# Side-chain requirements for a minibinder to deoxyribose-phosphate aldolase

The target is deoxyribose-phosphate aldolase from Estrella lausannensis.

Target sequence: MIQPSALAPLIDHTLLKADATKAEIEALCKEALAYRFYSVCVLPVWVEDAVSFLRGSSVKVTTVIGFPLGGNLPLIKAKEAEKAVKEGAHDIDMVICLGKAKEHKFRYIKEEIEAVIKAAKPPCLKVILETCNFDPEEIRSLCTASKEGGADFIKTSTGFGKGGALVETIALLKECVGGQLGIKASGGIKNYSQASSLLEAGATRIGSSASVFLMKEAAEFRV

Starting binder sequence: VSRAEVEALNEMAFALRELQERYFRDLRRARRESGDEPSEEAEREANRAAKIFQNAISALLRLAQ

Modelled complex:
Amino acid sequence: MIQPSALAPLIDHTLLKADATKAEIEALCKEALAYRFYSVCVLPVWVEDAVSFLRGSSVKVTTVIGFPLGGNLPLIKAKEAEKAVKEGAHDIDMVICLGKAKEHKFRYIKEEIEAVIKAAKPPCLKVILETCNFDPEEIRSLCTASKEGGADFIKTSTGFGKGGALVETIALLKECVGGQLGIKASGGIKNYSQASSLLEAGATRIGSSASVFLMKEAAEFRV
Amino acid sequence: VSRAEVEALNEMAFALRELQERYFRDLRRARRESGDEPSEEAEREANRAAKIFQNAISALLRLAQ
């Protein structure tokens, strides 16, 4: 089981509910500072505020692009990402166009990733595949398109779809990317045992809204 | 292993993971700026580097258990 001190720096501490308030974002940031999480993950409207709340610390700001449905036009995703990076986002988590992916238009997926990178030049780009919608061969093709498009991470889930992170899906992603890209597991990660299993399978980042609870459980297993 | 040894091993594993991420990010950025597709040899070298990072990180984490 992963140690608490090794778990915290792998966490993107998340609040993505549609009606989140500035006060809730501030509380999220205070928790991330206290536990030294890798980042907070917030909707684009909160990036500038989160950066301000975290000023002077090592905690990064992650935001989401084309989120959660992925149907935004590539130029619009690119502009959204560009603005977010200018406001101080370090990690950009972009949702692919799910419909084009279901049609196996993998060049389209590669090209929308390229457009975001060209416009925003983010320090870290994660591509959200929404893996619950795709079979293993589709996931392999999406990983190839994402790598060729220039992604730094593959991320499993928005948290708004019909499924979340599964150990078997993480293992498949690890096979596809071979350690050249990171793997962010997200969606439905509610306890320390789940997080630990996903990391053992190959995840290198965890997205969770329950991160404080995960850390408290991790501390109990060490006592 | 002692608690201090476990903490040191985990710190080393985290540092290697960060280095792996930066190495491949920089590689991807350099390839994109050049506009050239990597050769088969260059891609094999990248895959070898990825395995070295993965093996080292896995070994450190196993020792820390």

None of these binders has been made or assayed, and all structures and binding effects described here are computational predictions.

## The face toward target Gly179 and Gln180

The first step, F24L/A50L/Q54T, ranks far worse than the starting design. In the starting complex, Phe24 on the binder's first helix rests against target Gln180, while Ala50 and Gln54 on its second helix lie against target Gly179. The variant has no reliable bound position. A leucine may be too bulky where alanine approaches the glycine's backbone, but the three substitutions cannot be judged separately.

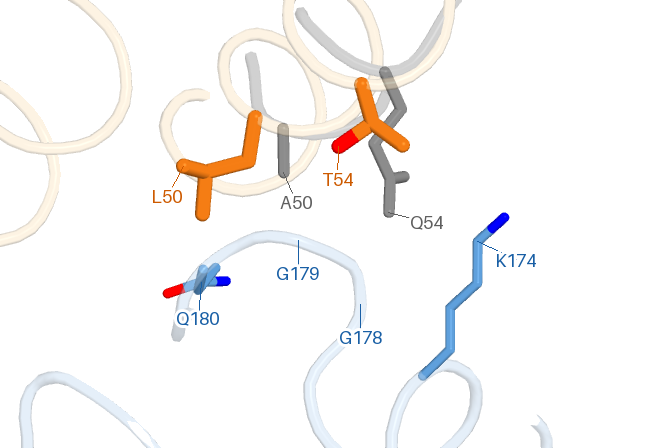
A50L and Q54T beside target Gly179 and Gln180, with the variant laid onto the earlier pose, old side chains in gray, new ones in orange and target residues in blue. These views use one predicted model apiece and draw its polar contacts as dashes; the text goes by what most predictions agree on, which may be fewer bonds.

E18A/F24Y, both in the first helix, also scores below the starting design, which remains the incumbent. Binder position 18 has no stable contact as either residue, and Tyr24 meets target Gln180 as phenylalanine did. Binder Glu43, however, loses its salt bridge to target Lys147 and its hydrogen bond to target Gln180. The added hydroxyl may disturb this corner, although an indirect effect of Ala18 is also possible.

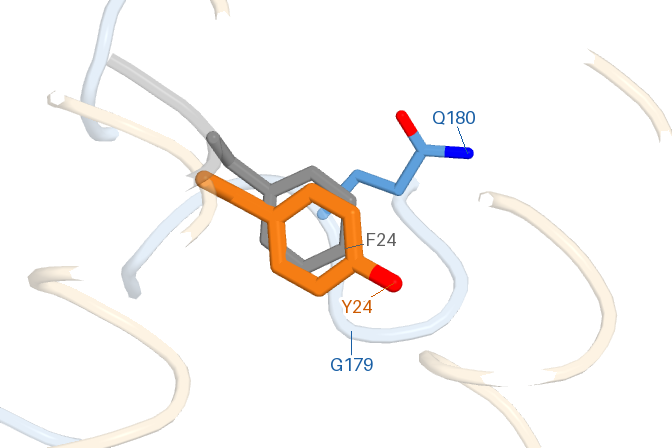
F24Y beside target Gly179 and Gln180.

With E18D/F24Y/R28Q/E43D, the binder is predicted to bind far more weakly, and no convincing complex emerges. The largest chemical loss is probably binder Arg28, in the first helix, which forms a salt bridge with target Asp152 and hydrogen bonds to the backbone of target Ala151 and Gln180. Glutamine is shorter and neutral, so it is unlikely to reproduce that network, though the accompanying substitutions may contribute.

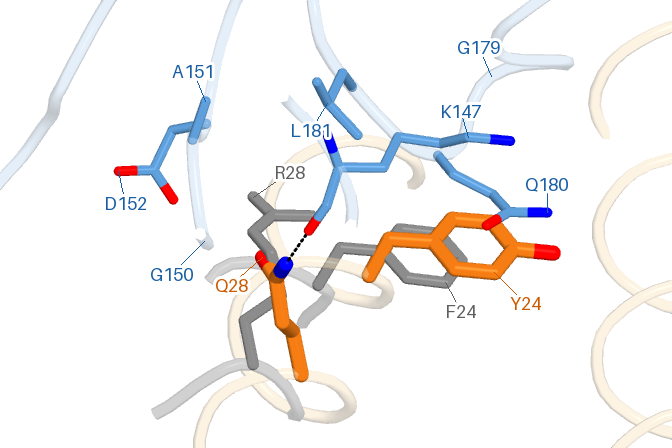
R28Q and F24Y near target Ala151, Asp152 and Gln180.

The next step, R17L/Q20L, scores far below the incumbent. Both sites lie in the middle of the first helix. Leu17 keeps the arginine's contact with target Thr204, but Leu20 only grazes target Gly179, whose backbone had a hydrogen bond from binder Gln20. A hydrocarbon side chain cannot supply that bond, and a new contact between binder Phe14 and target Ala6 apparently does not compensate.

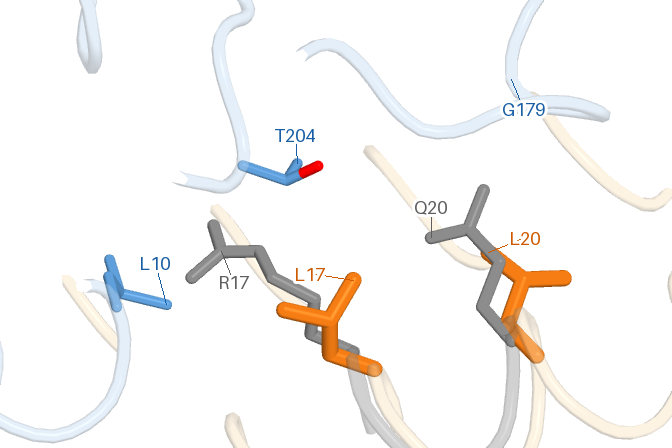
R17L and Q20L near target Gly179 and Thr204.

## The first helix and its partners

F14V/F24T ranks far worse, leaving the binder without a dependable placement. In the incumbent, binder Phe14 covers Pro9 and Leu10 in a helix near the target's N-terminus, and binder Phe24 covers target Gln180. Both replacements are small and branched at the beta carbon, so they plausibly give up nonpolar contact while also making the binder's helix less stable.

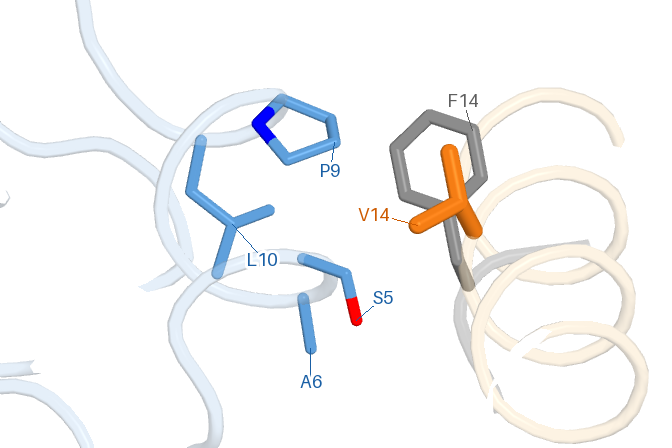
F14V beside target Pro9 and Leu10.

Predicted binding is also far weaker for F24T/R28K, whose position on the target is again uncertain. Lysine preserves the charge of binder Arg28 but lacks the flat guanidinium group that can donate several hydrogen bonds at once around target Asp152. Because Thr24 appears in the previous variant too, the loss cannot be assigned to lysine alone.

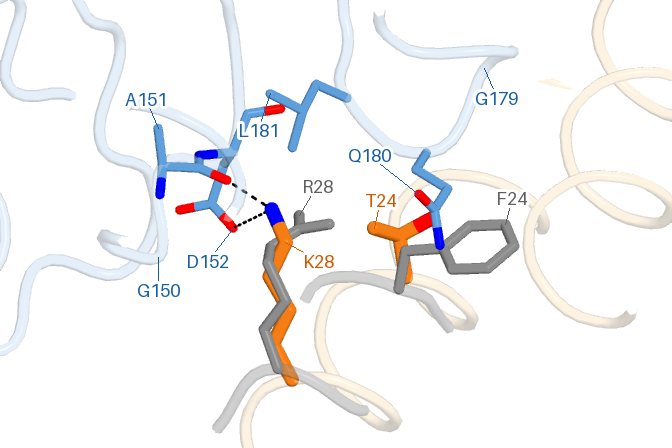
R28K and F24T near target Ala151, Asp152 and Gln180.

Q20E/F24V/R32E/E43Q falls far below the incumbent in score and yields no trustworthy complex. Arg32, late in the binder's first helix, had paired with target Glu114 and hydrogen-bonded to the backbone of target Gly149. Glutamate there would set two negative charges together. In the binder, Glu20 also lacks glutamine's hydrogen-bond donor, Val24 offers less surface, and Gln43 cannot form a salt bridge with target Lys147, so several causes are plausible.

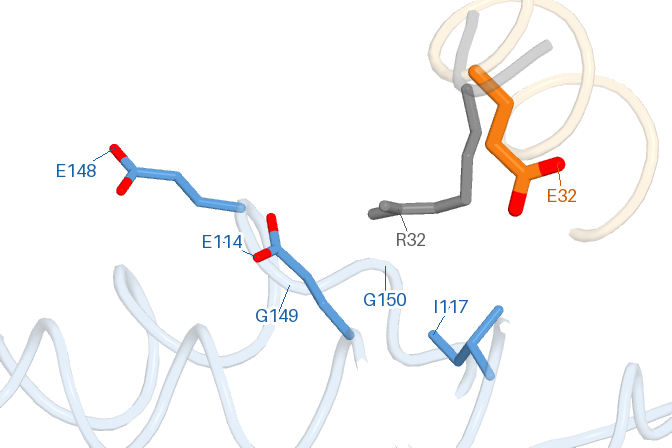
R32E near target Glu114 and Gly149.

R3Q/E7D/R32L/E43D is predicted to bind more tightly and becomes the incumbent. At the binder's N-terminus, Gln3 replaces a like-charge encounter with target Arg222 by a hydrogen bond, and Asp7 bonds to target Ser5, where glutamate had no steady partner. Leu32 exchanges the arginine's polar bonds for packing against target Glu114, Ile117 and Gly149, while the shorter Asp43 has no persistent contact. Elsewhere, binder Phe14 reaches target Tyr38, and binder Arg29 gains contact with target Ile117 and a salt bridge to target Asp152. Relieved repulsion and added packing may together outweigh the lost salt bridges.

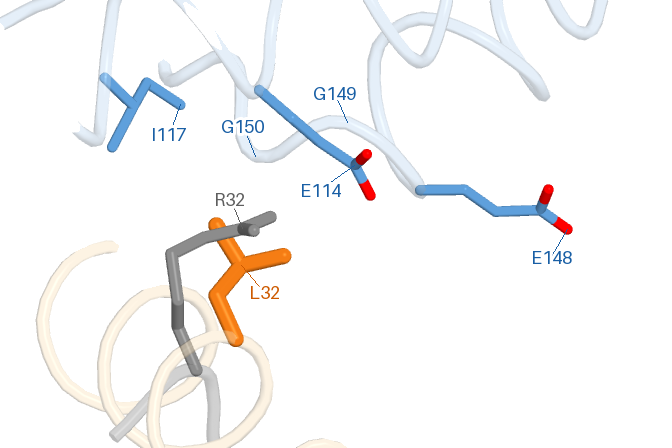
R32L near target Glu114, Ile117 and Gly149.

Against this new incumbent, N10Q/L32H ranks far worse. Binder Asn10, early in the first helix, lay against target Ala6, whereas the longer glutamine hydrogen-bonds to the backbone of target Met1 and Gln3. His32 keeps only target Glu114 of the leucine's three partners. Binder Asp7 and Phe14 also lose target Ser5 and Tyr38, respectively. The polar ring may suit this patch poorly, or Gln10 may pull the helix out of place.

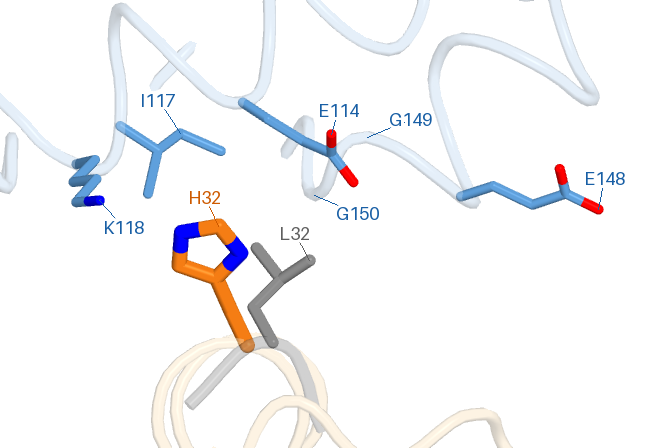
L32H near target Glu114, Ile117 and Gly149.

## The surface around target Asp152 and Phe153

E21W/R29I, both in the first helix, scores far below the incumbent. Binder Glu21 lay against target Phe153, and binder Arg29 engaged target Ile117, Asp152 and the backbone of Pro122. Neither replacement holds a stable contact, and binder Arg17 leaves target Thr204, although binder Asp43 gains a salt bridge to target Lys147. Tryptophan may be too bulky to settle here, and isoleucine has none of arginine's polar bonding capacity.

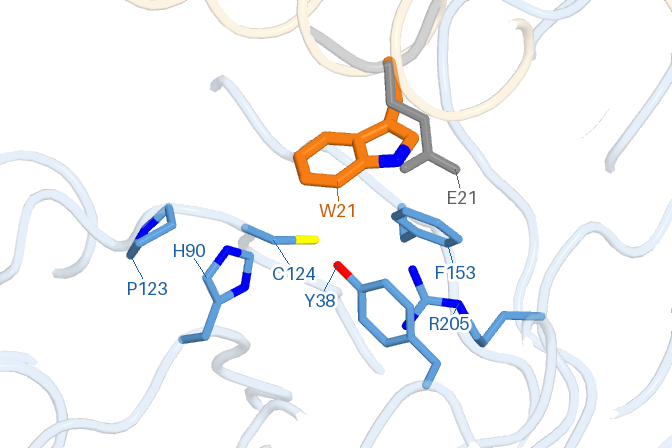
E21W near target Tyr38, Phe153 and Arg205.

E21M/N47S ranks better and is carried forward. Binder Met21 settles against target Leu181 instead of Phe153, while Ser47, in the second helix, gives up the asparagine's hydrogen bond to target Gln180 and scarcely reaches it. A flexible, nonpolar methionine may fit where a rigid tryptophan did not. This is the more evident explanation, but neither substitution is tried alone.

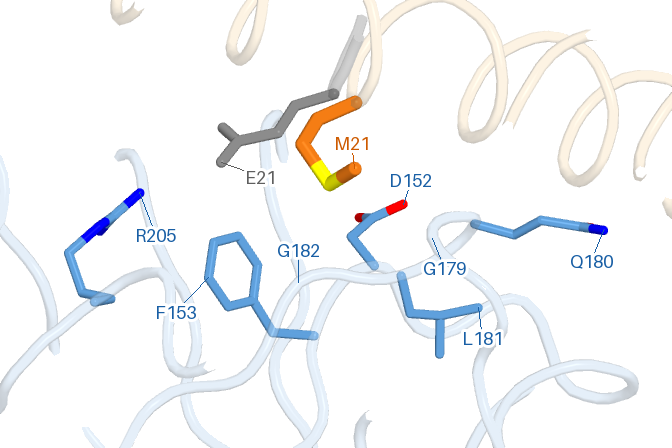
E21M near target Phe153 and Leu181.

F14L/F24L/R25H/A46L is predicted to bind more weakly than the incumbent. Binder Leu14 retains target Pro9 and Leu10 but misses Tyr38. Leu24 keeps its position's contact with target Gln180, and Leu46, in the second helix, now presses on that residue too. His25 preserves the arginine's contacts with target Asp152 and the Pro123 backbone and adds a hydrogen bond to Asp152. Despite further gains elsewhere, binder Asp7 loses target Ser5 and binder Leu32 loses target Glu114. These mixed changes do not clearly explain the outcome.

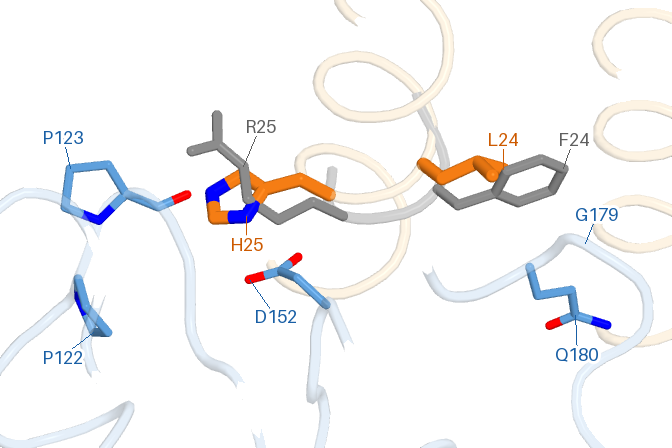
R25H and F24L near target Pro123, Asp152 and Gln180.

## The region of target Lys147, Lys174 and Thr204

F24L/L32I/Q54D scores above the incumbent and replaces it. Binder Gln54, which by now has no steady partner, becomes an aspartate that forms a salt bridge with target Lys174. Leu24 still lies against target Gln180, showing that an aromatic ring is not required there. Ile32 leaves target Glu114 and Ile117 and only brushes target Glu148 to Gly150. Binder Arg28 trades contact with target Gly150 for Lys147, and Pro38 in the binder's loop meets target Glu148. The new charge pair is a likely contributor, even though binder Arg17 now also sits near the positive Lys174.

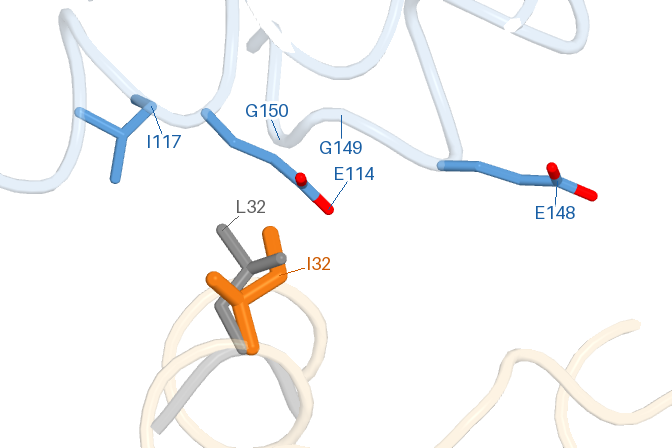
L32I near target Glu114, Ile117, Glu148, Gly149 and Gly150.

For R17L/Q20N, predicted binding is far weaker. Binder Leu17 keeps target Thr204 and removes the like-charge approach to target Lys174, but Asn20, one methylene shorter than glutamine, loses the hydrogen bond to target Gly179. Binder Phe14 also exchanges target Tyr38 for Ala6. The result suggests that reach matters at position 20 as well as polarity, although Leu17 is shared with the earlier R17L/Q20L variant and could itself be responsible.

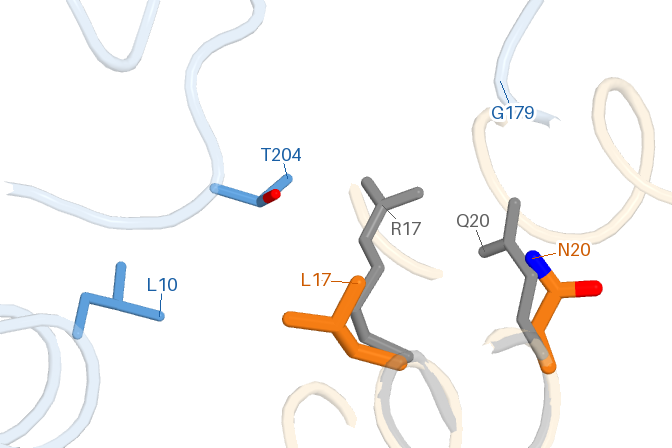
R17L and Q20N near target Gly179 and Thr204.

Q3D/R28Q/D54W ranks far worse than the incumbent. Binder Asp3 loses its predecessor's hydrogen bond to target Gln3 and makes only marginal contact with target Arg222. Binder Gln28 bonds to the backbone of target Lys147 but gives up the arginine's links to target Ala151, Asp152, Gln180 and Leu181. Trp54 rests on target Lys174 without pairing with its charge. The removal of two salt bridges probably accounts for much of the decline.

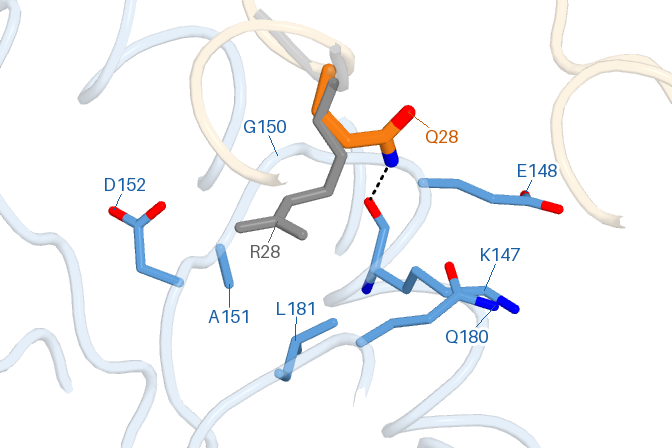
R28Q near target Lys147, Ala151, Asp152 and Gln180.

V6I/R17D/R25L/A64V scores far below the incumbent, and its bound position is unresolved. Ile6 and Val64 enlarge residues near the binder's two ends that touched target Gln3, the latter only faintly. Asp17 shortens and reverses the charge of the side chain lying on target Thr204. Leu25 cannot make the arginine's hydrogen bond to the target Pro123 backbone and would put a nonpolar group beside target Asp152. Which change matters most is unclear.

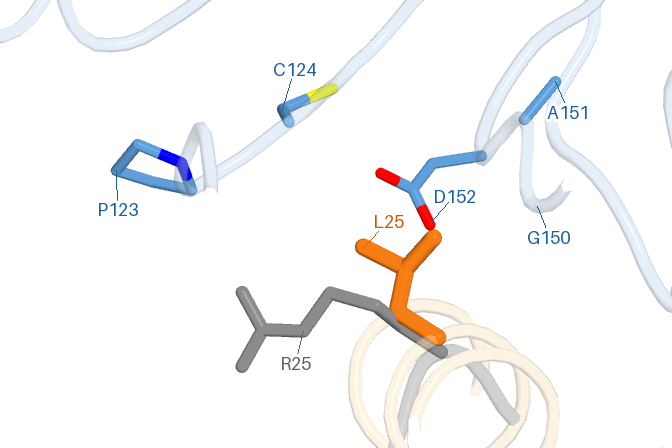
R25L near target Pro123 and Asp152, with the variant laid onto the earlier pose.

## What the target asks of a binder

The best design is the incumbent produced by F24L/L32I/Q54D, and relative to the start it carries R3Q/E7D/E21M/F24L/R32I/E43D/N47S/Q54D. It ranks far better than the starting design, and its interface is predicted with confidence. In this model, binder Asp43 pairs with target Lys147, and both Asp43 and Ser47 hydrogen-bond to target Gln180.

Final binder sequence: VSQAEVDALNEMAFALRELQMRYLRDLRRARIESGDEPSEEADREASRAAKIFDNAISALLRLAQ

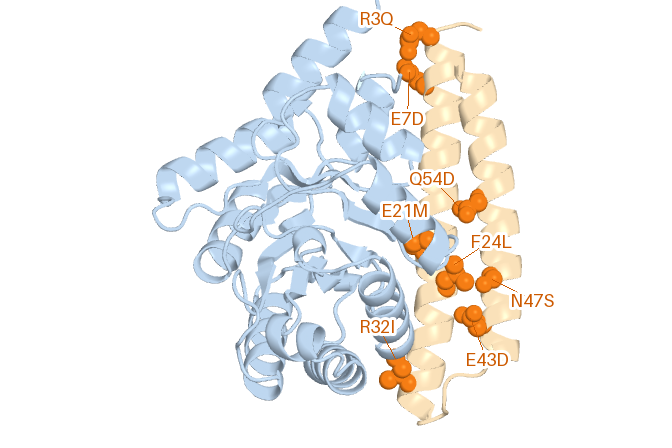
The whole final complex, with the target in pale blue, the binder in pale orange and side chains that differ from the start as orange spheres.

Since every step combines substitutions, preferences at single positions remain inferences. The predictions favor a polar core in which binder Arg25, Arg28 and Arg29 surround target Asp152 and bond to nearby loop backbone, while binder Gln20 reaches the backbone of target Gly179. Around this core they favor nonpolar binder residues: phenylalanine at 14 against target Pro9, Leu10 and Tyr38, methionine at 21 against target Leu181, leucine or phenylalanine at 24 against target Gln180, leucine or isoleucine at 32, and a small alanine at 50. At the edges, they favor aspartates at binder positions 43 and 54 opposite target Lys147 and Lys174, a neutral glutamine at 3 and an aspartate at 7 beside target Ser5.

The predictions argue against replacing binder Arg17, Gln20 or the three core arginines, even conservatively. They also disfavor designs with small beta-branched residues at 14 or 24, tryptophan at 21 or 54, and glutamate or histidine at 32.